The surface our binder covers is a mostly helical patch with a short loop running into it, rich in polar and positively charged side chains, with a few hydrophobic ones among them. It belongs to a gammaproteobacterial protein annotated as a transposase and inactivated derivative, and our sequence may be just one domain of it. The binder is a nanobody of 114 residues. All structures and binding effects here are model predictions, and experiments might show something different.

Here is the target: MDNFKNTDFNALARSQTSIQMKMRLLALAHFQDGKSRTQISQFLKVSRTSVNKWVHVYLTEGLAGLQEKPRTGSTHIY

And here is the starting nanobody: QVQLVESGGGLVQVGGSLRLSCVVSGSIDDDYNVGWYRQAPGKRREMVADIGSDGSAYYAGSVKGRFTISRDNAKKTSYLQMNNVKPEDTGVYYCRLDSEPVYWGQGTQVTVSS

This is the structural model for those sequences.
Amino acid sequence: MDNFKNTDFNALARSQTSIQMKMRLLALAHFQDGKSRTQISQFLKVSRTSVNKWVHVYLTEGLAGLQEKPRTGSTHIY
Amino acid sequence: QVQLVESGGGLVQVGGSLRLSCVVSGSIDDDYNVGWYRQAPGKRREMVADIGSDGSAYYAGSVKGRFTISRDNAKKTSYLQMNNVKPEDTGVYYCRLDSEPVYWGQGTQVTVSS
Repeated sequence: MDNFKNTDFNALARSQTSIQMKMRLLALAHFQDGKSRTQISQFLKVSRTSVNKWVHVYLTEGLAGLQEKPRTGSTHIY
Repeated sequence: QVQLVESGGGLVQVGGSLRLSCVVSGSIDDDYNVGWYRQAPGKRREMVADIGSDGSAYYAGSVKGRFTISRDNAKKTSYLQMNNVKPEDTGVYYCRLDSEPVYWGQGTQVTVSS
């Protein structure tokens, strides 16, 4: 967590087999580069809410937390 | 034009409390996160707290349980309540709007004295 600025998210993304994990780590790479969550959401065609959740989850739980579904423990509202 | 002004910094004794404010002036949508960052002497700037427009909040482990971030969208203001401050909380505190474009404040000094 203290090393967020020094983390190589592109390398982490390359080491993942999951397309969802690659996308989440690429979002973090863009955030590390100073992009806004709005801009990232447009690049990746995902909601800004998802990008924000991925940022907060990674900062709190690291890689392990990022492997969760976007809404941990919630039922599908749907 | 959008500007951010931090205020509320100053000298505070160990164990004390301080409330920082970040006021957004200018015309901007409300859909942004407000991040509070700090930079101690000789250290890199680090995020200490972050809050979305829906009130979802993140806290760095070093401040969790002691700091509280909040925002008042009507006043375009974010607050960082710093309780039980420690010497390692000394630094310049900045607010950041995670908007398009990204905006930073000029910073407010917080100094924790023993």

Numbering runs sequentially along each chain, with no antibody scheme. At the outset, the binder's Asp31 and Asn33 in CDR1 meet the target's Arg48. Asp50 in CDR2 and Asp98 in CDR3 form salt bridges with the target's Arg37, while the binder's Met47 and Tyr58 rest against the target's Leu59. Each trial makes a swap in the current lead, which for now is this starting design.

We begin in CDR3. If Glu100→Asp goes ahead, the current lead is predicted to be outperformed. The glutamate only grazes the target's Ser36, Thr38, Gln39 and Gln42, whereas the aspartate packs against Gln39 and hydrogen-bonds to it. The charge is unchanged, so the shorter side chain may simply fit better. A close approach between two positive charges, the binder's Arg44 and the target's Lys5, also disappears. We carry Asp100 forward.

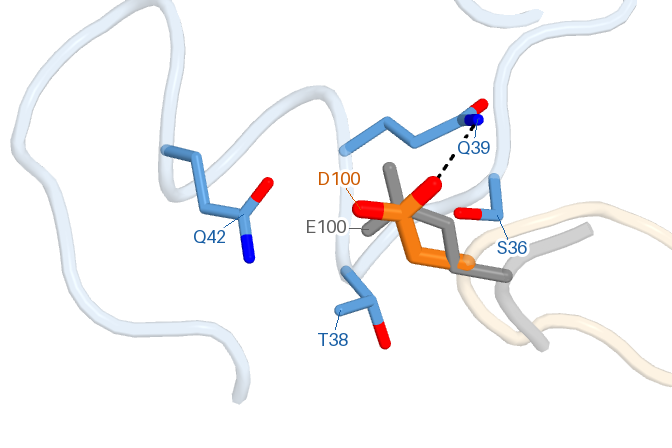
Glu100→Asp beside the target's Ser36, Thr38, Gln39 and Gln42, with the old side chain gray, the new one orange and target residues blue. Only one of the repeated predictions is pictured each time, with dashes for its possible hydrogen bonds; the text follows the consensus of the predictions, so the two can differ.

In CDR2, Ser56→Thr is predicted to leave binding about where it is. The serine brushes the target's Asn52, and the threonine brushes His56 instead. Neither engages firmly, which may be why the extra methyl group matters so little. Serine stays.

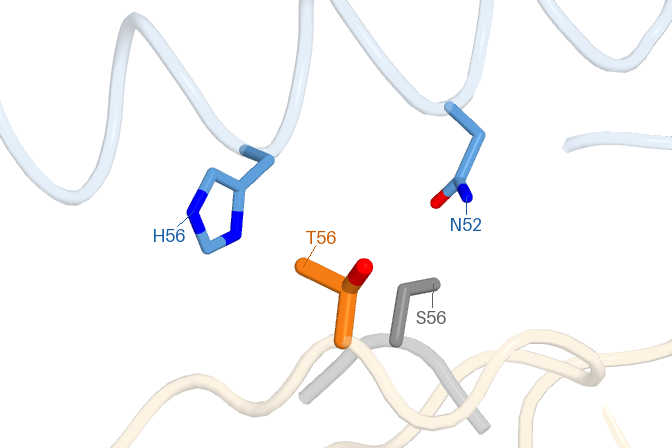
Ser56→Thr with the target's Asn52 and His56.

According to the prediction, the Asp98→Gln variant binds far worse than the current lead. This CDR3 aspartate packs against the target's Ser36 and Arg37, hydrogen-bonds to the backbone of Arg37, and forms salt bridges with Arg37 and Arg48. With glutamine, longer and neutral, no reliable pose emerges. Charge or length could be responsible, and we keep the aspartate.

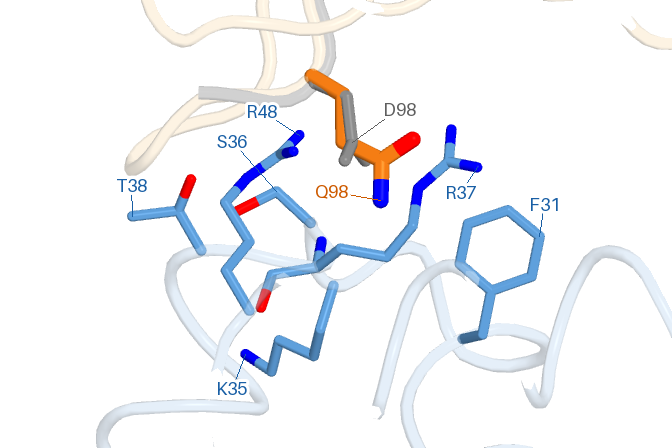
Asp98→Gln laid onto the earlier design's pose, near the target's Ser36, Arg37 and Arg48.

Relative to the current lead, Asp98→Glu greatly weakens the predicted association. Again the binder cannot be placed with confidence, although glutamate keeps the negative charge. The inference is that charge alone is not enough: an extra methylene probably puts the carboxylate out of position for the target's arginines and backbone.

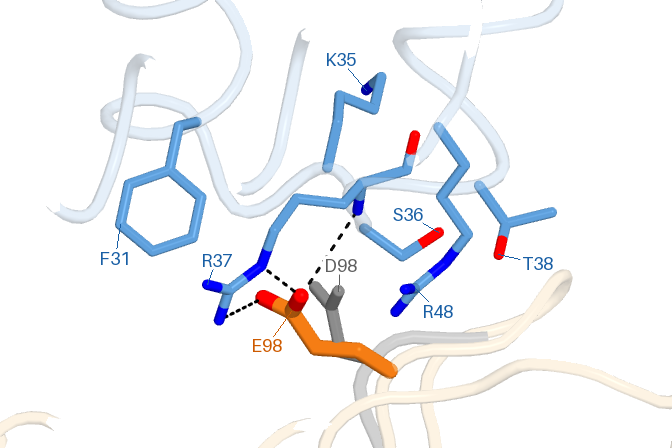
Asp98→Glu near the target's Ser36, Arg37 and Arg48.

Next comes Arg96→Trp, also in CDR3, and the computed verdict is a large loss. The arginine sits close to the target's Arg37, which might look like a repulsion worth removing. But it also hydrogen-bonds to the backbone of the target's Gly34 and Lys35. A rigid indole probably cannot reproduce that reach, and the variant has no dependable pose. Arg96 remains.

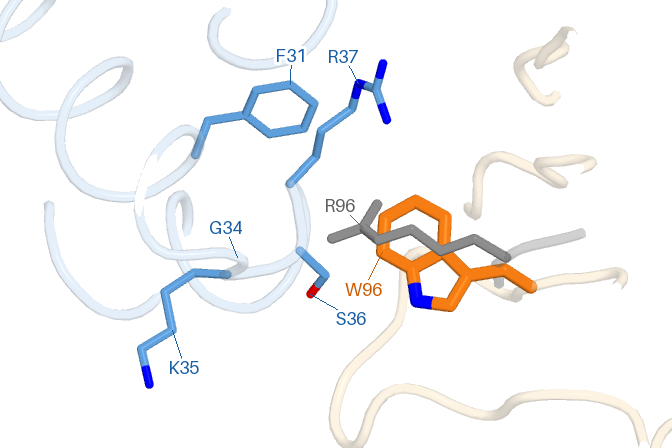
Arg96→Trp with the target's Phe31, Gly34, Lys35 and Arg37.

The Pro101→Glu variant looks, in the model, like a better binder than the current lead. The proline skims the target's Gln39, and the glutamate only skims Ser36 and Gln39. The rest of CDR3 shifts, however. Arg96 now packs against the target's Phe31 but lets go of Gly34, a backbone hydrogen bond to the target's Thr38 passes from Asp98 to Ser99, and Asp100 loses its bond to Gln39. Removing proline's constraint may let the loop settle more comfortably. Glu101 joins the lead.

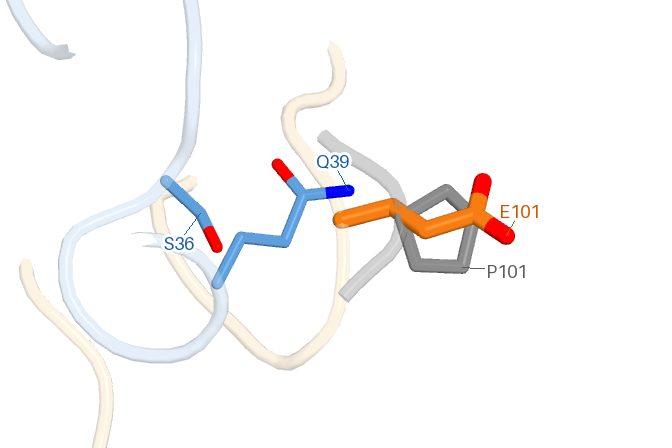
Pro101→Glu beside the target's Ser36 and Gln39.

If we then make Glu101→Gln, the current lead is expected to be roughly matched. The amide has the same glancing contact with the target's Ser36 and Gln39. This suggests that the previous gain owes more to losing proline than to adding charge. We stay with glutamate.

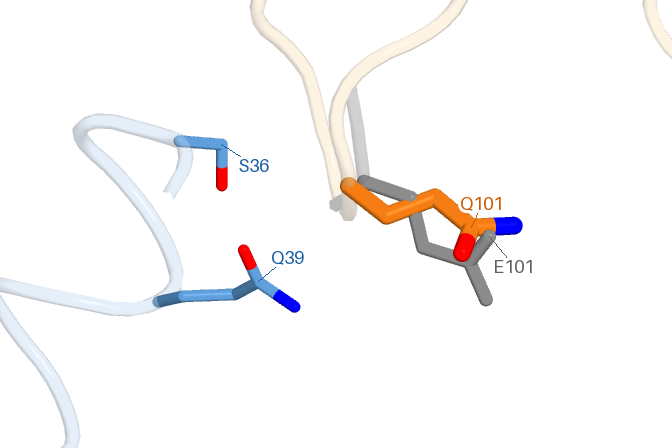
Glu101→Gln beside the target's Ser36 and Gln39.

Back in CDR2, Ala57→Gly makes no real difference to predicted binding. Both residues lie at the fringe of the target's His56, so the methyl group apparently contributes little. Alanine is retained.

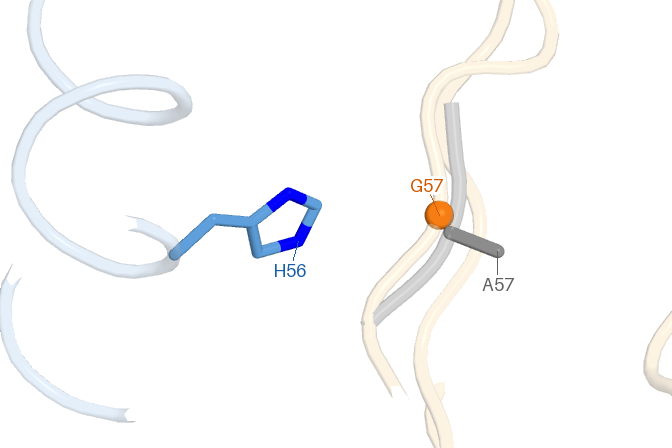
Ala57→Gly next to the target's His56.

The model has the Ser99→Lys variant binding worse than the current lead. This CDR3 position uses its backbone to hydrogen-bond to the target's Ser36 and Thr38, and lysine keeps those bonds. Elsewhere, some contacts form while others break, including the salt bridge from the binder's Asp31 to the target's Arg48. A long, positive side chain may be awkward near that arginine, so we keep serine.

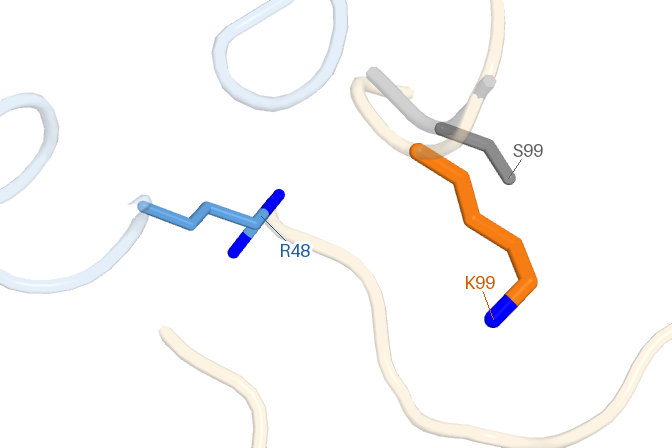
Ser99→Lys with the target's Arg48.

Compared with the current lead, Asp98→Asn sharply weakens the modelled association. Asparagine is nearly the same size as aspartate but cannot form its salt bridges to the target's Arg37 and Arg48, and no trustworthy pose is found. Together with the glutamine and glutamate results, this implies that the site needs both the charge and the short reach.

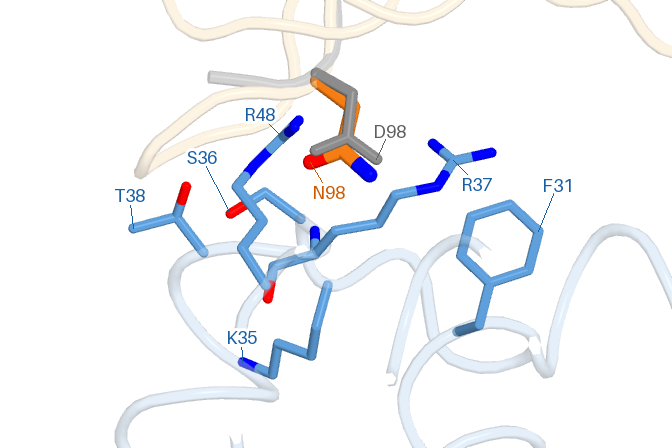
Asp98→Asn laid onto the earlier design's pose, near the target's Ser36, Arg37 and Arg48.

For Ser56→Ile, the predicted verdict is neutral. In this lead the serine hydrogen-bonds to the target's Asn52, while isoleucine makes no lasting contact. Nearby, the binder's Tyr58 moves from the target's Leu59 to Thr60, and its Asp50 packs against His56. Either the serine's bond is worth little or such shifts offset it. The lead is unchanged.

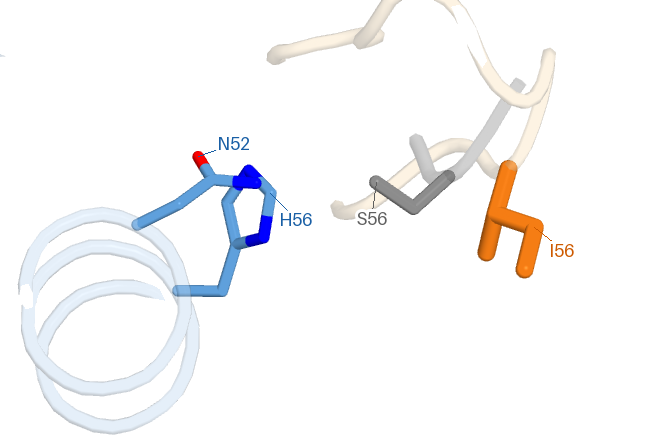
Ser56→Ile with the target's Asn52 and His56.

The Ser56→Leu variant looks neither better nor worse in the prediction. Leucine also gives up the bond to the target's Asn52 without finding a partner, and the binder's Tyr58 again reaches Thr60. Extra hydrophobic bulk seems to have nothing to lean on here, and the swap is set aside.

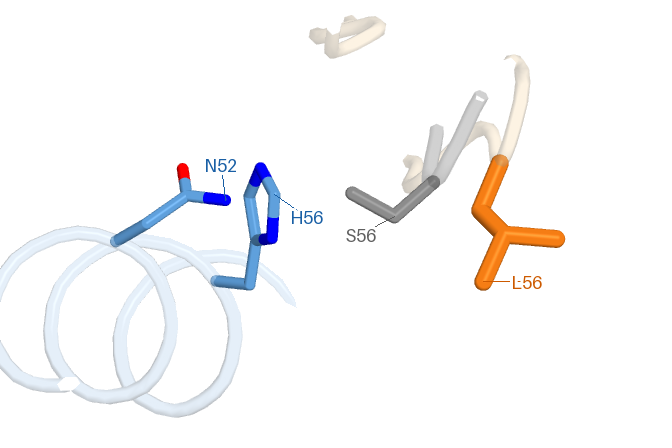
Ser56→Leu with the target's Asn52 and His56.

If Ser99→His goes ahead, the current lead is predicted to remain the better binder. The backbone bonds to the target's Ser36 and Thr38 survive, and the binder's Asp100 even adds one to Ser36, so the contacts do not explain the loss. Histidine and lysine are both larger than serine, which suggests that size is the trouble.

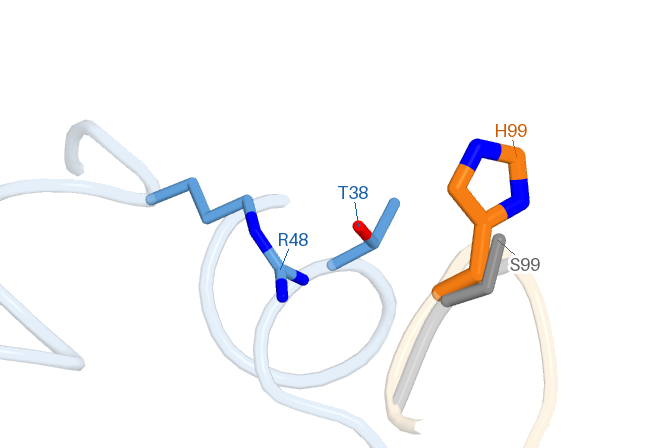
Ser99→His with the target's Thr38 and Arg48.

In this binder, Asp100→Asn has little effect on computed binding. By now the aspartate only brushes the target's Ser36, Thr38 and Gln39, while asparagine makes a backbone hydrogen bond to Ser36. Charge seems dispensable here, consistent with the earlier gain coming from a shorter side chain. Asp100 stays.

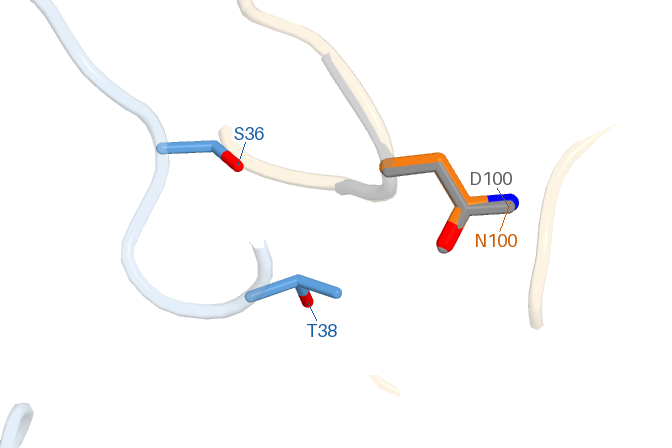
Asp100→Asn beside the target's Ser36 and Thr38.

According to the prediction, the Gly52→Asp variant binds better than the current lead. This CDR2 glycine has no persistent contact, whereas aspartate hydrogen-bonds to the target's Asn52, and the binder's Ser56 releases that same residue. The binder's Asp50 gains packing against His56, its Tyr58 trades Leu59 for Thr60, and its Asp100 bonds to Ser36, though its Asp31 loses the salt bridge to Arg48. A carboxylate is a good acceptor for an asparagine's amide, and that probably drives the gain. Asp52 is carried forward.

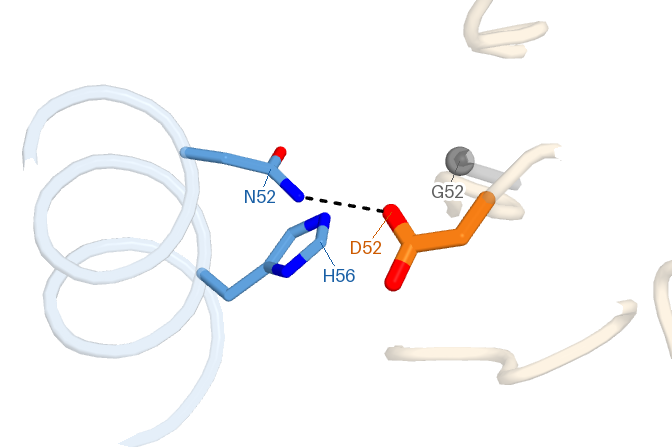
Gly52→Asp with the target's Asn52 and His56.

Against this new lead, Val102→Leu greatly weakens the predicted association. The CDR3 valine packs against the target's Ser36, and leucine extends to Gly34 as well. But the binder's Arg96 comes away from the target's Phe31, and its Asp50 and Tyr58 lose their recently gained packing, even as some older contacts return. The longer side chain may crowd the target's loop and shift the whole binder. We keep valine.

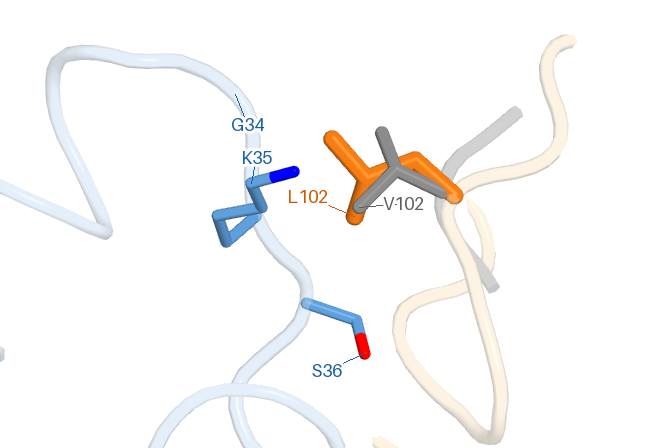
Val102→Leu against the target's Gly34, Lys35 and Ser36.

We revisit Ser56→Thr, now with Asp52 in place, and the computed verdict is neutral. Neither serine nor threonine holds a contact with the target in this setting, so there is presumably little for the swap to change. Serine stays.

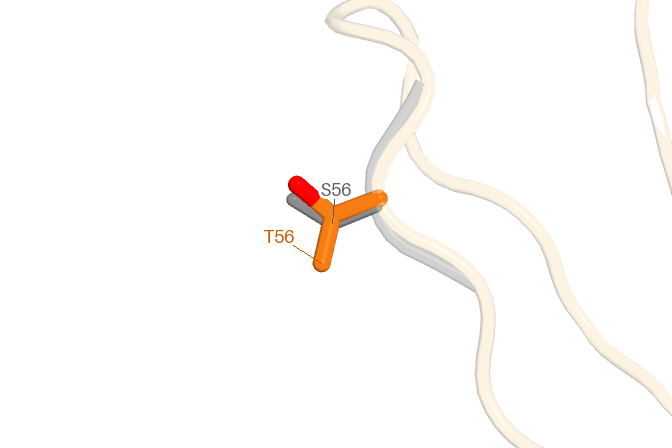
Ser56→Thr, with no target residue close enough to be drawn.

The Asp52→Leu variant looks like a far worse binder in the model. Leucine packs against the target's His56 but cannot hydrogen-bond to its Asn52, and the binder's Asn33 and Asp98 both lose hydrogen bonds to the target's Arg48. A bulky hydrophobic group seems to disturb this polar network, so the aspartate remains.

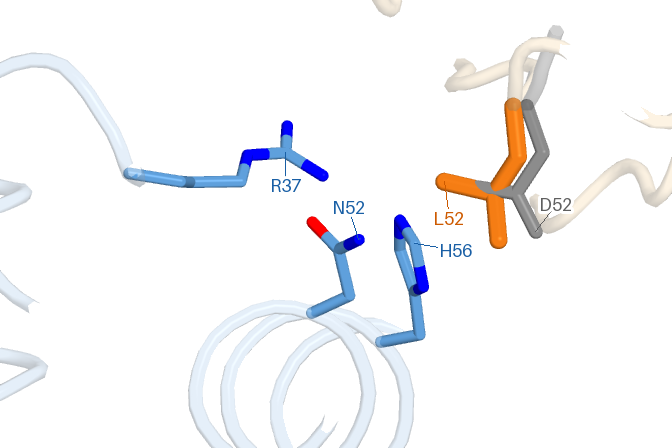
Asp52→Leu with the target's Arg37, Asn52 and His56.

If we make Tyr32→Leu in CDR1, the current lead is expected to be about equalled. Tyrosine grazes the target's Arg48, and leucine packs against it, yet the closer contact brings no evident advantage. Tyrosine is kept.

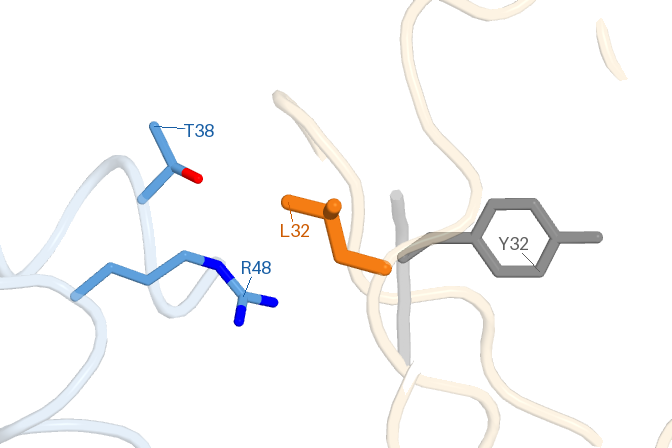
Tyr32→Leu with the target's Thr38 and Arg48.

The best design overall is therefore Gly52→Asp + Glu100→Asp + Pro101→Glu. It has a confidently modelled interface and is predicted to bind far better than the starting nanobody.

Here is its sequence: QVQLVESGGGLVQVGGSLRLSCVVSGSIDDDYNVGWYRQAPGKRREMVADIDSDGSAYYAGSVKGRFTISRDNAKKTSYLQMNNVKPEDTGVYYCRLDSDEVYWGQGTQVTVSS

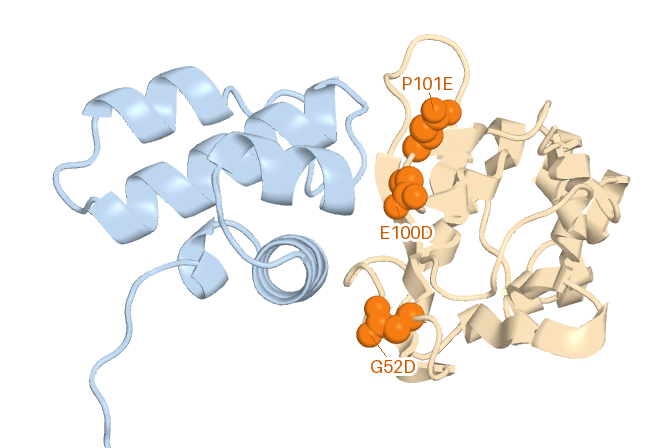
The final complex, with the target pale blue, the binder pale orange and the side chains that differ from the start as orange spheres.

So what does this target want from a binder? Above all, the predictions favor an aspartate at binder position 98, bridging the target's Arg37 and Arg48, where neither a longer acid nor an amide will do. They favor Arg96 against the target's Phe31 and the backbone of Lys35, and a short polar acceptor, Asp52, facing the target's Asn52. Around these, the binder's Asn33, Met47, Asp50 and Tyr58 add hydrogen bonds, a salt bridge and packing, although no trial tests them.

Along the rest of CDR3, the predictions favor compact residues: serine at 99, aspartate or asparagine at 100, and valine at 102. Position 101 does better with glutamate or glutamine than with proline, while positions 32, 56 and 57 tolerate the swaps tried. The things to avoid are tryptophan at 96, extra bulk at 99 or 102, and hydrophobic bulk at 52. On this surface, the model prefers polar side chains with just the reach to meet their partners.